Student: The target is holo-[acyl-carrier-protein] synthase from Methylacidiphilum: MDIIAVGIDLVENSRIESVLNRFGDRFLKKIYRETELAYCFSMTNPIPHLSARFAAKEAVIKALGSPIAYWKDIEVFSKKNRAPQLFFHGEVLKLSSSRGVSSTYISLSHCRSTSAAVVILTG

The starting minibinder is: GKKDDKDIIKKFAELAVQVLIIIAEAKANRKGGDKDKIRKIKKKFKKKYREFKRIAKDNPDLSPVVAAIKRLFKRYL

The predicted pose of the binder on its target:
């Protein structure tokens, strides 16, 4: 098992809340897949969960060195009481495969102010 | 074996994200001036960071992950 890349990101929850207030559905549809939205909005407060997924997407983009932010090509799959998983699609799948990535590891957490993601890509 | 490697990498990612959030909590609470809360946050940080370093020492092929996380810690501390 080889470590191919690591991505880390922190996102202030208020930043995501501000963008959501200004742009609404246009923001959500641009960044997230429907499966991600369904999970986040099933929570009492969706903002930290949206922020954590945004941080995860940023972390992947940084780890792969993607020249374009293909937000919806990076899917954070979640089920209640289970660890999240990453799925890559489209251009991100092509890029990760060309780098030799065969496995992904993701961890998410948040506090009142901040959400964080750590992504480890292995091959 | 390889299952042990998967478990270690998963635990390492979990520890790293926990440390990042503790740093974020510390930053958020500095303006409040609650010294007991800040002391508890610093104690949690030291405990989690020590565990993070121990796993890194025992698994030197994870050094790129350690380096990336240390750079981020310096940025936020």
């Amino acid at each position: 098992m080889d470590i191919i890349a690591v991505g880390i990101d922190l996102v202030e929850n208020s930043r995501i809340e501000s963008v959501l207030n200004r742009f609404g559905d246009r923001f959500l549809k641009k960044i997230y897949r429907e499966t991600e939205l369904a999970y986040c909005f099933s929570m009492t407060n969706p903002i930290p969960h949206l922020s954590a997924r945004f941080a995860a997407k940023e972390a992947v983009i940084k780890a792969l060195g993607s020249p374009i932010a293909y937000w919806k090509d990076i899917e954070v799959f979640s089920k209640k009481n289970r660890a999240p998983q990453l799925f890559f699609h489209g251009e991100v799948l092509k890029l990760s495969s060309s780098r030799g990535v065969s496995s992904t590891y993701i961890s998410l957490s948040h506090c009142r102010s901040t959400s964080a993601a750590v992504v480890i890509l292995t091959g | 074996g390889k299952k042990d490697d998967k478990d270690i990498i998963k635990k390492f990612a979990e520890l790293a994200v926990q440390v990042l959030i503790i740093i974020a909590e510390a930053k958020a609470n500095r303006k409040g001036g609650d010294k007991d809360k800040i002391r508890k946050i610093k104690k949690k940080f030291k405990k989690k960071y020590r565990e993070f370093k121990r796993i890194a020492k025992d698994n030197p092929d994870l050094s790129p992950v350690v380096a990336a996380i240390k750079r981020l810690f310096k940025r936020y501390l």

Where do they meet?

Tutor: Mostly on the target's strands. Binder helix 1 lies across the stretch from target Tyr105 to Ile120, while helix 3 covers target Val6, Ile8 and Leu10. All structures and binding outcomes here are computed, not measured. Each trial alters the parent sequence, the best design so far. Substituted residues are always the binder's, and the partners they touch are the target's.

Student: Lys6 rests on target Tyr105, Ile21 spans Ser109 to Cys111 plus Ser115 and Ala116, and Leu62 grazes Ile3. How do p.Lys6Leu, p.Ile21Tyr and p.Leu62His look for binding?

Tutor: Poor; predicted binding deteriorates sharply. No reliable pose emerges. Tyrosine may be too bulky against that strand surface, though any of the three could be responsible.

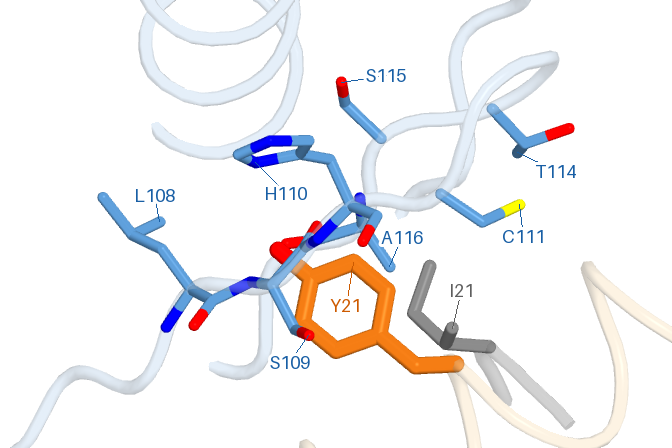
p.Ile21Tyr laid onto the parent's pose near target Ser109, Cys111 and Ala116, with the old side chain gray, the new orange and the target's residues blue. Here and below, any dashes link polar atoms that lie close in one sampled model; the discussion ignores those that don't recur across predictions.

Student: Ile9 touches target Met1, Tyr105 and Ile120, Lys10 touches Tyr105, and Ala16 touches Val118. Is weaker binding predicted with p.Ile9Val, p.Lys10Leu and p.Ala16Ile?

Tutor: Yes, weaker binding is predicted. Val9 and Ile16 keep those partners, but Leu10 only grazes Tyr105, and helix 3 loses contacts. Perhaps the larger residue at 16 props the binder up.

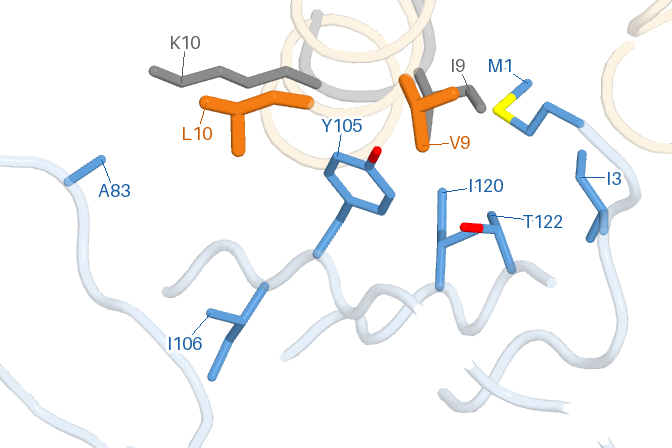
p.Ile9Val and p.Lys10Leu near target Met1, Tyr105 and Ile120.

Student: Back to Lys6 on target Tyr105, Ile21 around Ser109 and Leu62 near Ile3. With p.Lys6Met, p.Ile21Leu and p.Leu62Phe, do we lose predicted affinity?

Tutor: Yes, predicted affinity falls steeply. Met6 keeps Tyr105 and Phe62 settles on Ile3, but Leu21 misses Cys111 and Ser115, and binder Val17 loses partners. Leucine branches farther from the backbone, which may fit less well.

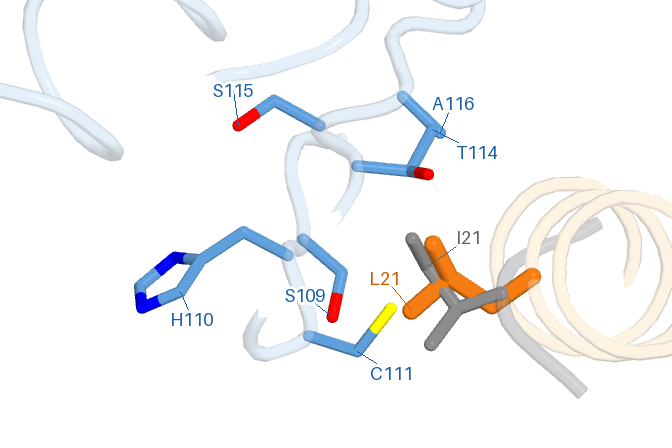
p.Ile21Leu beside target Ser109, His110 and Ala116.

Student: Glu14 brushes target Ser107, Leu20 sits on Leu10, and Ala24 on Thr114. Is combining p.Glu14Met, p.Leu20Trp and p.Ala24Met an upgrade?

Tutor: No, a large predicted downgrade. Trp20 spreads from Ile8 to Val118 and Met24 shifts to Leu10, while binder Val17 and Ile21 shed contacts. The added bulk may lift helix 1.

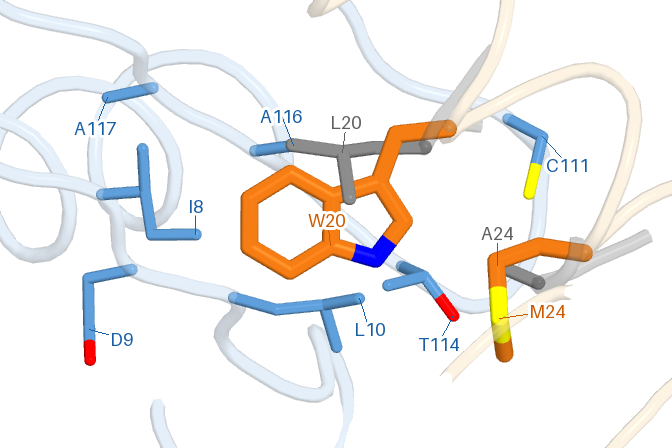
p.Leu20Trp and p.Ala24Met near target Ile8, Leu10 and Thr114.

Student: Lys10 leans on target Tyr105, Ala13 hovers over Ser107, Val118 and Ile120, and Glu25 meets Cys111. Would you expect p.Lys10Gln, p.Ala13Met and p.Glu25Asp to destabilise the complex?

Tutor: Yes, it is predicted to be less stable. Gln10 and Asp25 make little contact. Met13 reaches Tyr105, Ile106 and Val118 to Ile120, apparently displacing binder Ile9 and Ala16 from partners.

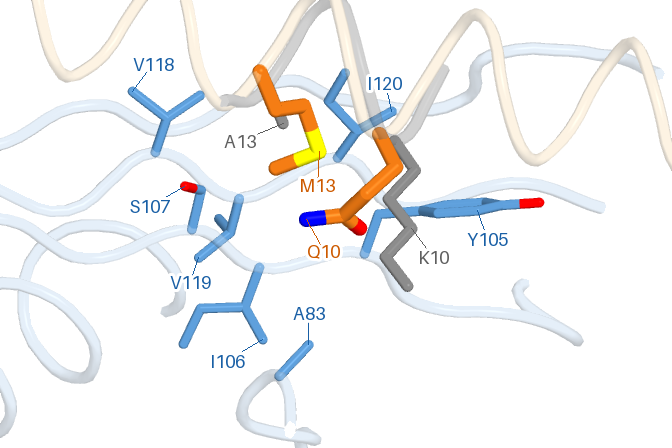
p.Ala13Met and p.Lys10Gln near target Tyr105, Val118 and Ile120.

Student: Ile9 lies against target Ile120, Ile21 around Ser109, and Ala24 on Thr114. True or false: p.Ile9Leu, p.Ile21Leu and p.Ala24Thr together loosen modelled binding.

Tutor: True, modelled binding is far looser. Leu9 keeps its partners and Thr24 adds Leu10, but Leu21 again misses Cys111 and Ser115, strengthening the suspicion that its shape fits poorly.

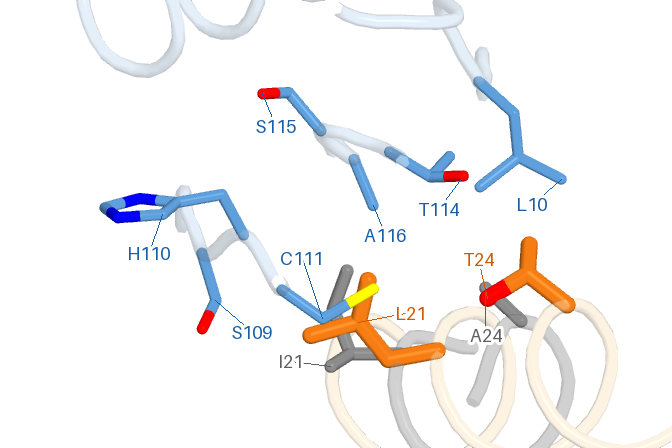
p.Ile21Leu and p.Ala24Thr near target Leu10, Ser109 and Thr114.

Student: Asp5 touches target Met1, Val17 covers Ser107 to Ser109 and Ala116 to Val118, and Ala68 touches Val6. How do p.Asp5Thr, p.Val17Ala and p.Ala68Val look?

Tutor: Unremarkable, with predicted binding about unchanged, so the parent sequence stays. Thr5 keeps Met1, Ala17 retains only Ser107, and Val68 moves to Ile8. Either position 17 tolerates shrinking or the other substitutions compensate.

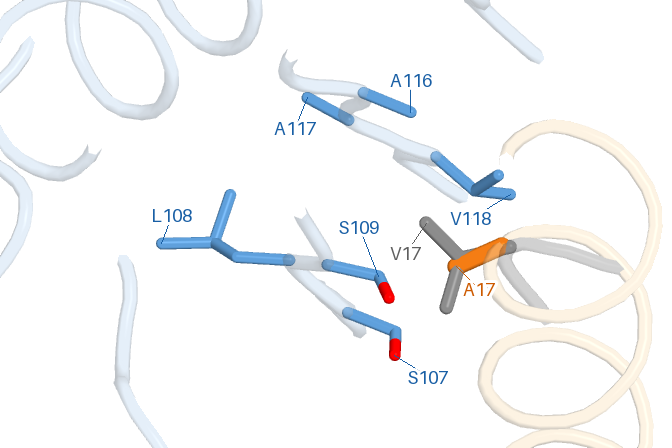
p.Val17Ala over target Ser107, Ala116 and Val118.

Student: Ala13 skims target Val118, Ile21 reaches Ala116, and Ala24 meets Thr114. Is weaker binding expected from p.Ala13Val, p.Ile21Val and p.Ala24Asn?

Tutor: Yes, much weaker binding is predicted. Val13 gains contacts and Asn24 hydrogen-bonds to Thr114, but Val21 holds only Ser109 and His110. Growth at both alanines may push the helix outward.

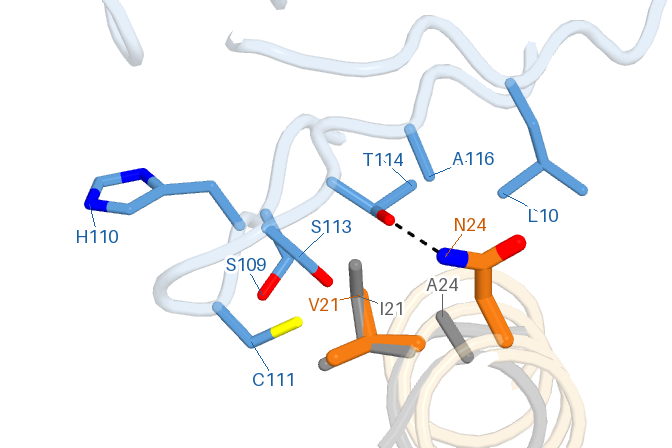
p.Ile21Val and p.Ala24Asn near target Ser109, His110 and Thr114.

Student: Glu14 grazes target Ser107, while Ile21 and Glu25 share Cys111. Do we lose computed affinity with p.Glu14Ser, p.Ile21Val and p.Glu25Met?

Tutor: Yes, predicted affinity falls. Met25 keeps Cys111, and binder Lys27 gains a salt bridge to target Glu12. However, the shorter Val21 misses Ser115 and Ala116, and helix 3 loses contacts, which may outweigh that gain.

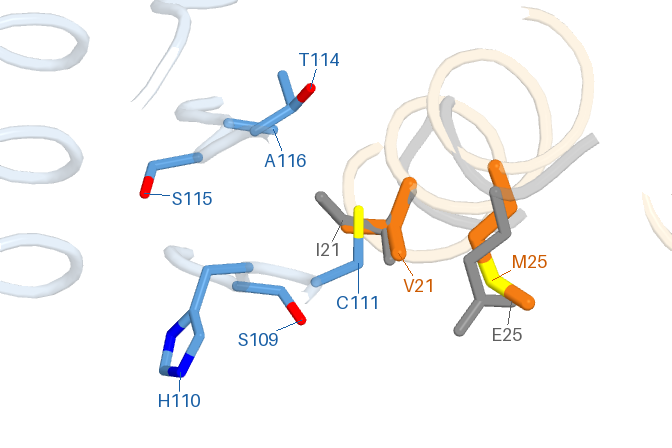
p.Ile21Val and p.Glu25Met beside target Ser109, His110 and Cys111.

Student: Val17 nestles by target Ser107 and Ala116, Glu25 touches Cys111, and Leu72 touches Ile8. Is the set p.Val17Leu, p.Glu25Val and p.Leu72Ile an upgrade?

Tutor: No, a large computed downgrade. All three keep their partners, but binder Ile21 loses Cys111, Ser115 and Ala116. The longer Leu17, a helical turn away, may lever it off.

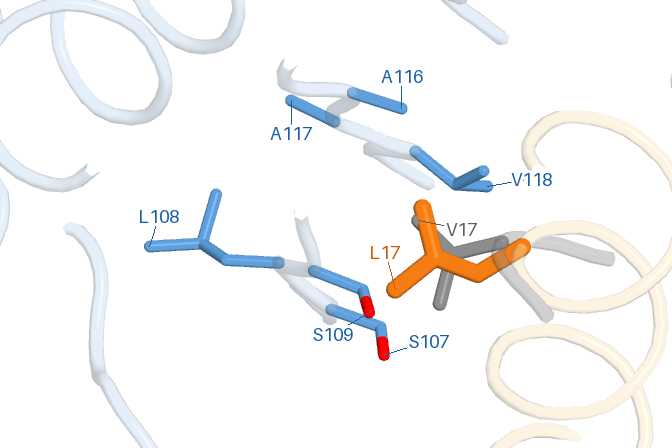
p.Val17Leu over target Ser107, Ser109 and Ala116.

Student: Ile9 contacts target Ile120, Ala13 skims it, and Ile21 covers Ser109. Would you expect p.Ile9Leu, p.Ala13Asp and p.Ile21Tyr to destabilise the complex?

Tutor: Yes, severe destabilisation is predicted, with no dependable pose. Asp13 would put a charge against greasy side chains, and Tyr21 may again be too large.

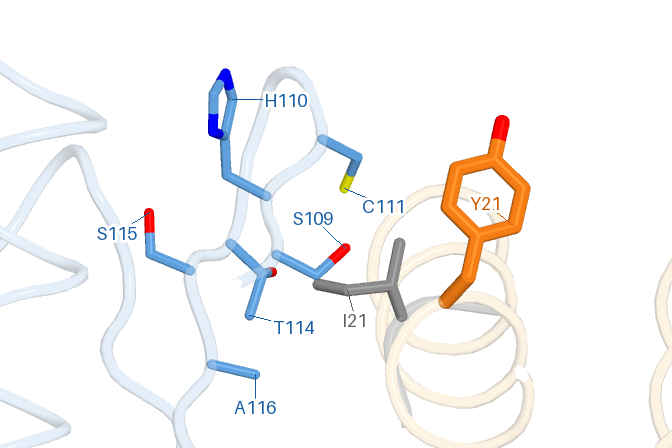
p.Ile21Tyr near target Ser109, Cys111 and Ala116.

Student: Lys6 meets target Tyr105, Glu14 brushes Ser107, and Ala16 faces Val118. True or false: the variant with p.Lys6Gln, p.Glu14Ser and p.Ala16Arg is predicted to bind less tightly.

Tutor: True, far less tightly in the prediction, and its placement is uncertain. A long, charged arginine seems ill suited to the hydrophobic surface around Val118.

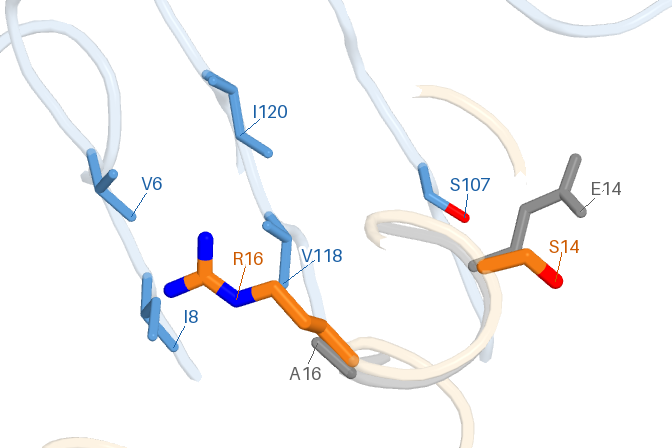
p.Ala16Arg and p.Glu14Ser near target Ile8, Ser107 and Val118.

Student: With Lys6 on target Tyr105, Ala16 on Val118 and Glu25 on Cys111, how do p.Lys6Ser, p.Ala16Phe and p.Glu25Phe look?

Tutor: Poor; predicted binding deteriorates. Ser6 hydrogen-bonds to Tyr105, but Phe25 finds no stable partner. Phe16 reaches Ile8 while binder Leu72 loses it, suggesting competition for space.

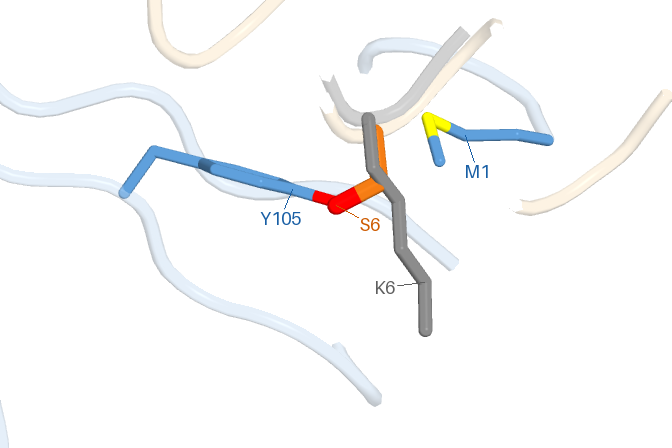
p.Lys6Ser near target Met1 and Tyr105.

Student: Glu25 touches target Cys111, Gly32 has no lasting partner, and Tyr76 rests on Leu10. Is weaker binding predicted with p.Glu25Gln, p.Gly32Ala and p.Tyr76Ile?

Tutor: No, comparable binding is predicted, and the parent sequence is retained. Gln25 and Ile76 keep the same partners, so neither the charge nor the ring appears essential.

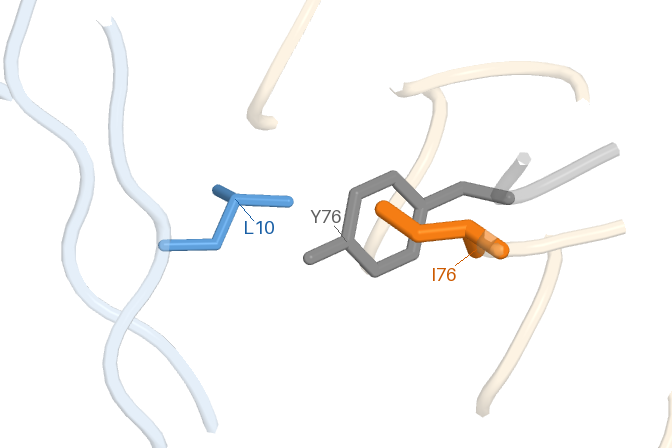
p.Tyr76Ile beside target Leu10.

Student: Ile9 meets target Met1, Tyr105 and Ile120, Leu20 meets Leu10, and Ile21 spans Ser109 to Ala116. With p.Ile9Val, p.Leu20Ile and p.Ile21Thr, do we lose predicted affinity?

Tutor: No, we are predicted to gain it, and this becomes the parent sequence. Val9 keeps its partners, and Ile20 adds Ala116. Thr21 gives up Ser115 and Ala116 but hydrogen-bonds to Ser109, which valine cannot do. That bond or snugger packing at 20 may help; the credit cannot be separated.

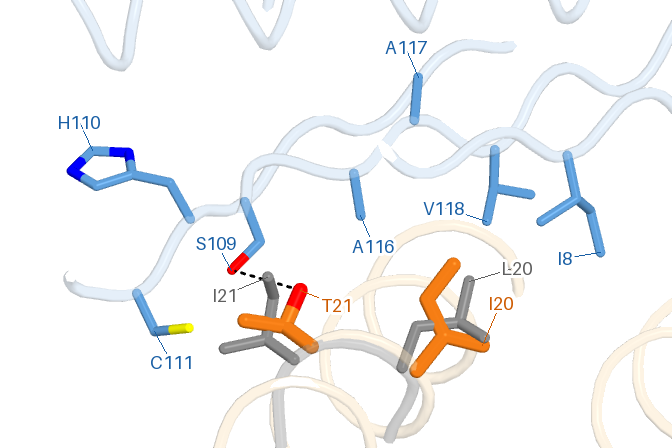
p.Ile21Thr and p.Leu20Ile near target Ser109, Cys111 and Ala116.

Student: Ala13 skims target Val118, Val17 covers Ser107 and Ala116, and Glu25 touches Cys111. Are p.Ala13Val, p.Val17Ile and p.Glu25Ala an upgrade on this parent sequence?

Tutor: No, a large predicted downgrade, without a trustworthy pose. Enlarging both 13 and 17 probably crowds the place where the helix runs close to the strands.

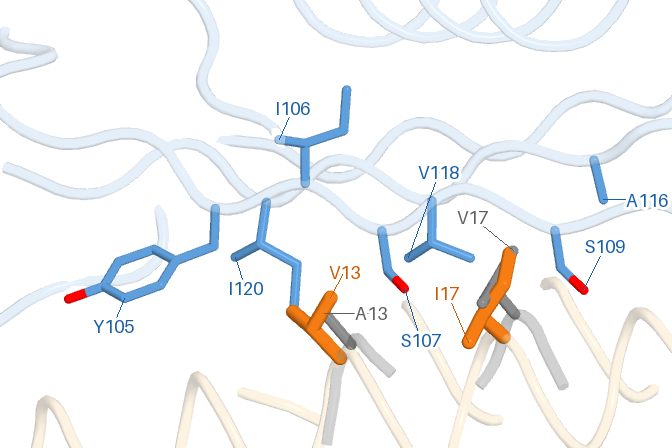
p.Val17Ile and p.Ala13Val near target Ser107, Ala116 and Val118.

Student: Thr21 hydrogen-bonds to target Ser109, Asp61 grazes Met1 and Ile3, and Leu72 now touches Leu10. Would you expect p.Thr21Ile, p.Asp61Phe and p.Leu72Val to destabilise the complex?

Tutor: No, it is predicted to be stabilised, and all three carry forward. Ile21 trades the hydrogen bond for packing on Thr114, Ser115 and Ala116, Phe61 lies against Ile3, and Val72 against Ile8. Hydrophobic coverage plausibly explains the gain, and the bond is evidently dispensable in this combination.

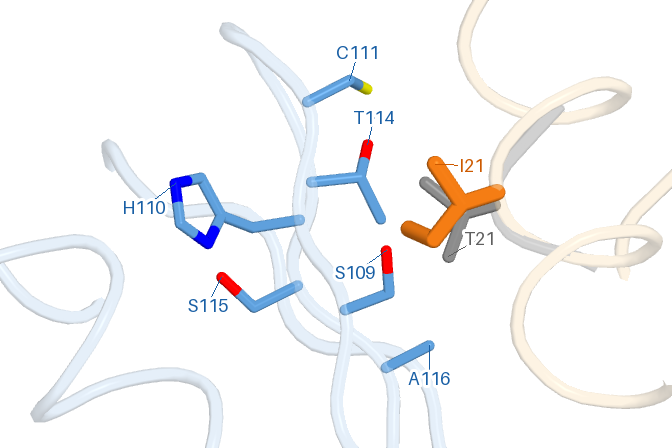
p.Thr21Ile among target Ser109, Thr114, Ser115 and Ala116.

Student: Ala13 hovers over target Val118 and Ile120, Phe61 touches Ile3, and Ala68 touches Val6 and Ile8. True or false: p.Ala13Glu, p.Phe61Trp and p.Ala68Val weaken predicted binding.

Tutor: True, the predicted loss is large, and no convincing pose appears. Burying an acid at 13 is a likely problem, though the larger residues at 61 and 68 may contribute.

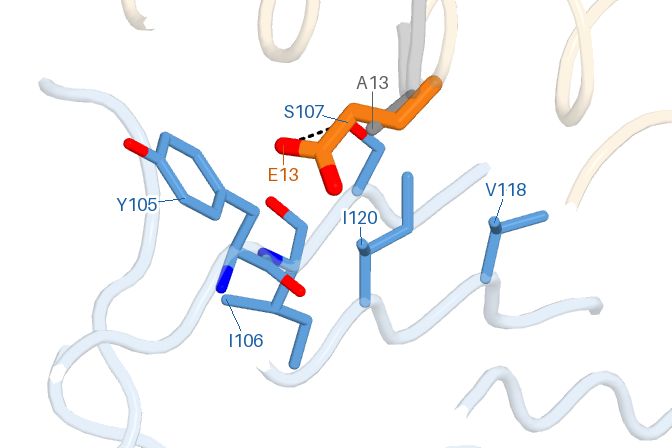
p.Ala13Glu near target Tyr105, Val118 and Ile120.

Student: Ala13 skims target Val118, Ala24 meets Thr114, and Ala68 sits on Val6 and Ile8. How do p.Ala13Met, p.Ala24Asp and p.Ala68Tyr look?

Tutor: Poor; predicted binding deteriorates greatly. Met13 reaches Tyr105 and Ile120, Asp24 hydrogen-bonds to Thr114, and Tyr68 adds Gly7. Yet binder Asp5, Lys6 and Val9 lose contacts, as though the bigger side chains prise helix 1 away.

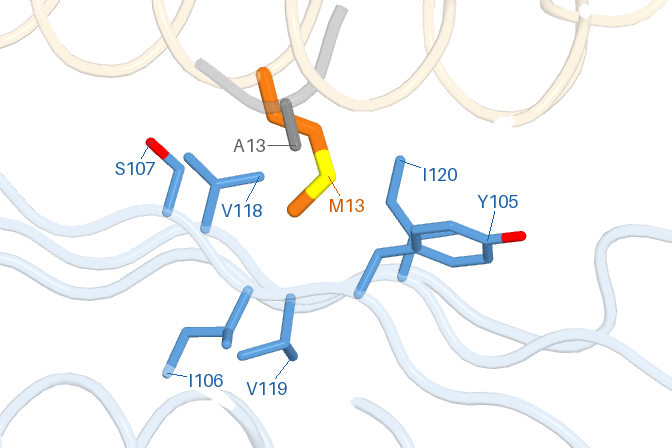
p.Ala13Met near target Tyr105, Val118 and Ile120.

Student: Which design comes out best overall?

Tutor: The one carrying p.Ile9Val, p.Leu20Ile, p.Asp61Phe and p.Leu72Val, with Ile21 restored. It is predicted to bind far better than the start, through a confidently modelled interface: GKKDDKDIVKKFAELAVQVIIIIAEAKANRKGGDKDKIRKIKKKFKKKYREFKRIAKDNPFLSPVVAAIKRVFKRYL

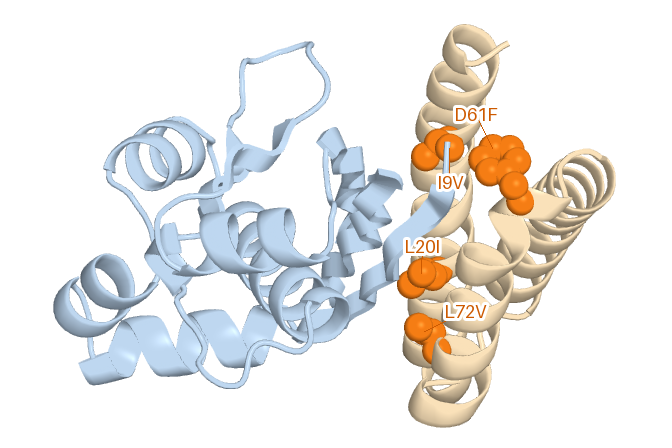
The final complex, with the target pale blue, the binder pale orange and side chains that differ from the start as orange spheres.

Student: What does this target want from a binder?

Tutor: The predictions favor a close, largely hydrophobic fit. On helix 1, binder Val17 and Ile21 carry the interface across target Ser107 to Cys111 and Thr114 to Val118, flanked by Val9 on Tyr105 and Ile120, and Ile20 on Ile8 and Leu10. On helix 3, they favor binder Phe61 against target Ile3, and aliphatic residues at 65, 68, 69 and 72 over Ile120, Val6 and Ile8.

Position 21 does best with isoleucine, and threonine is workable; variants with leucine, valine or tyrosine all fare worse. The predictions also favor keeping alanine at binder positions 13, 16 and 24 and nothing larger than valine at 17. Because substitutions come in groups, each preference is an inference, but the pattern is to avoid bulk or charge at those close approaches, even when it brings extra contacts or a hydrogen bond.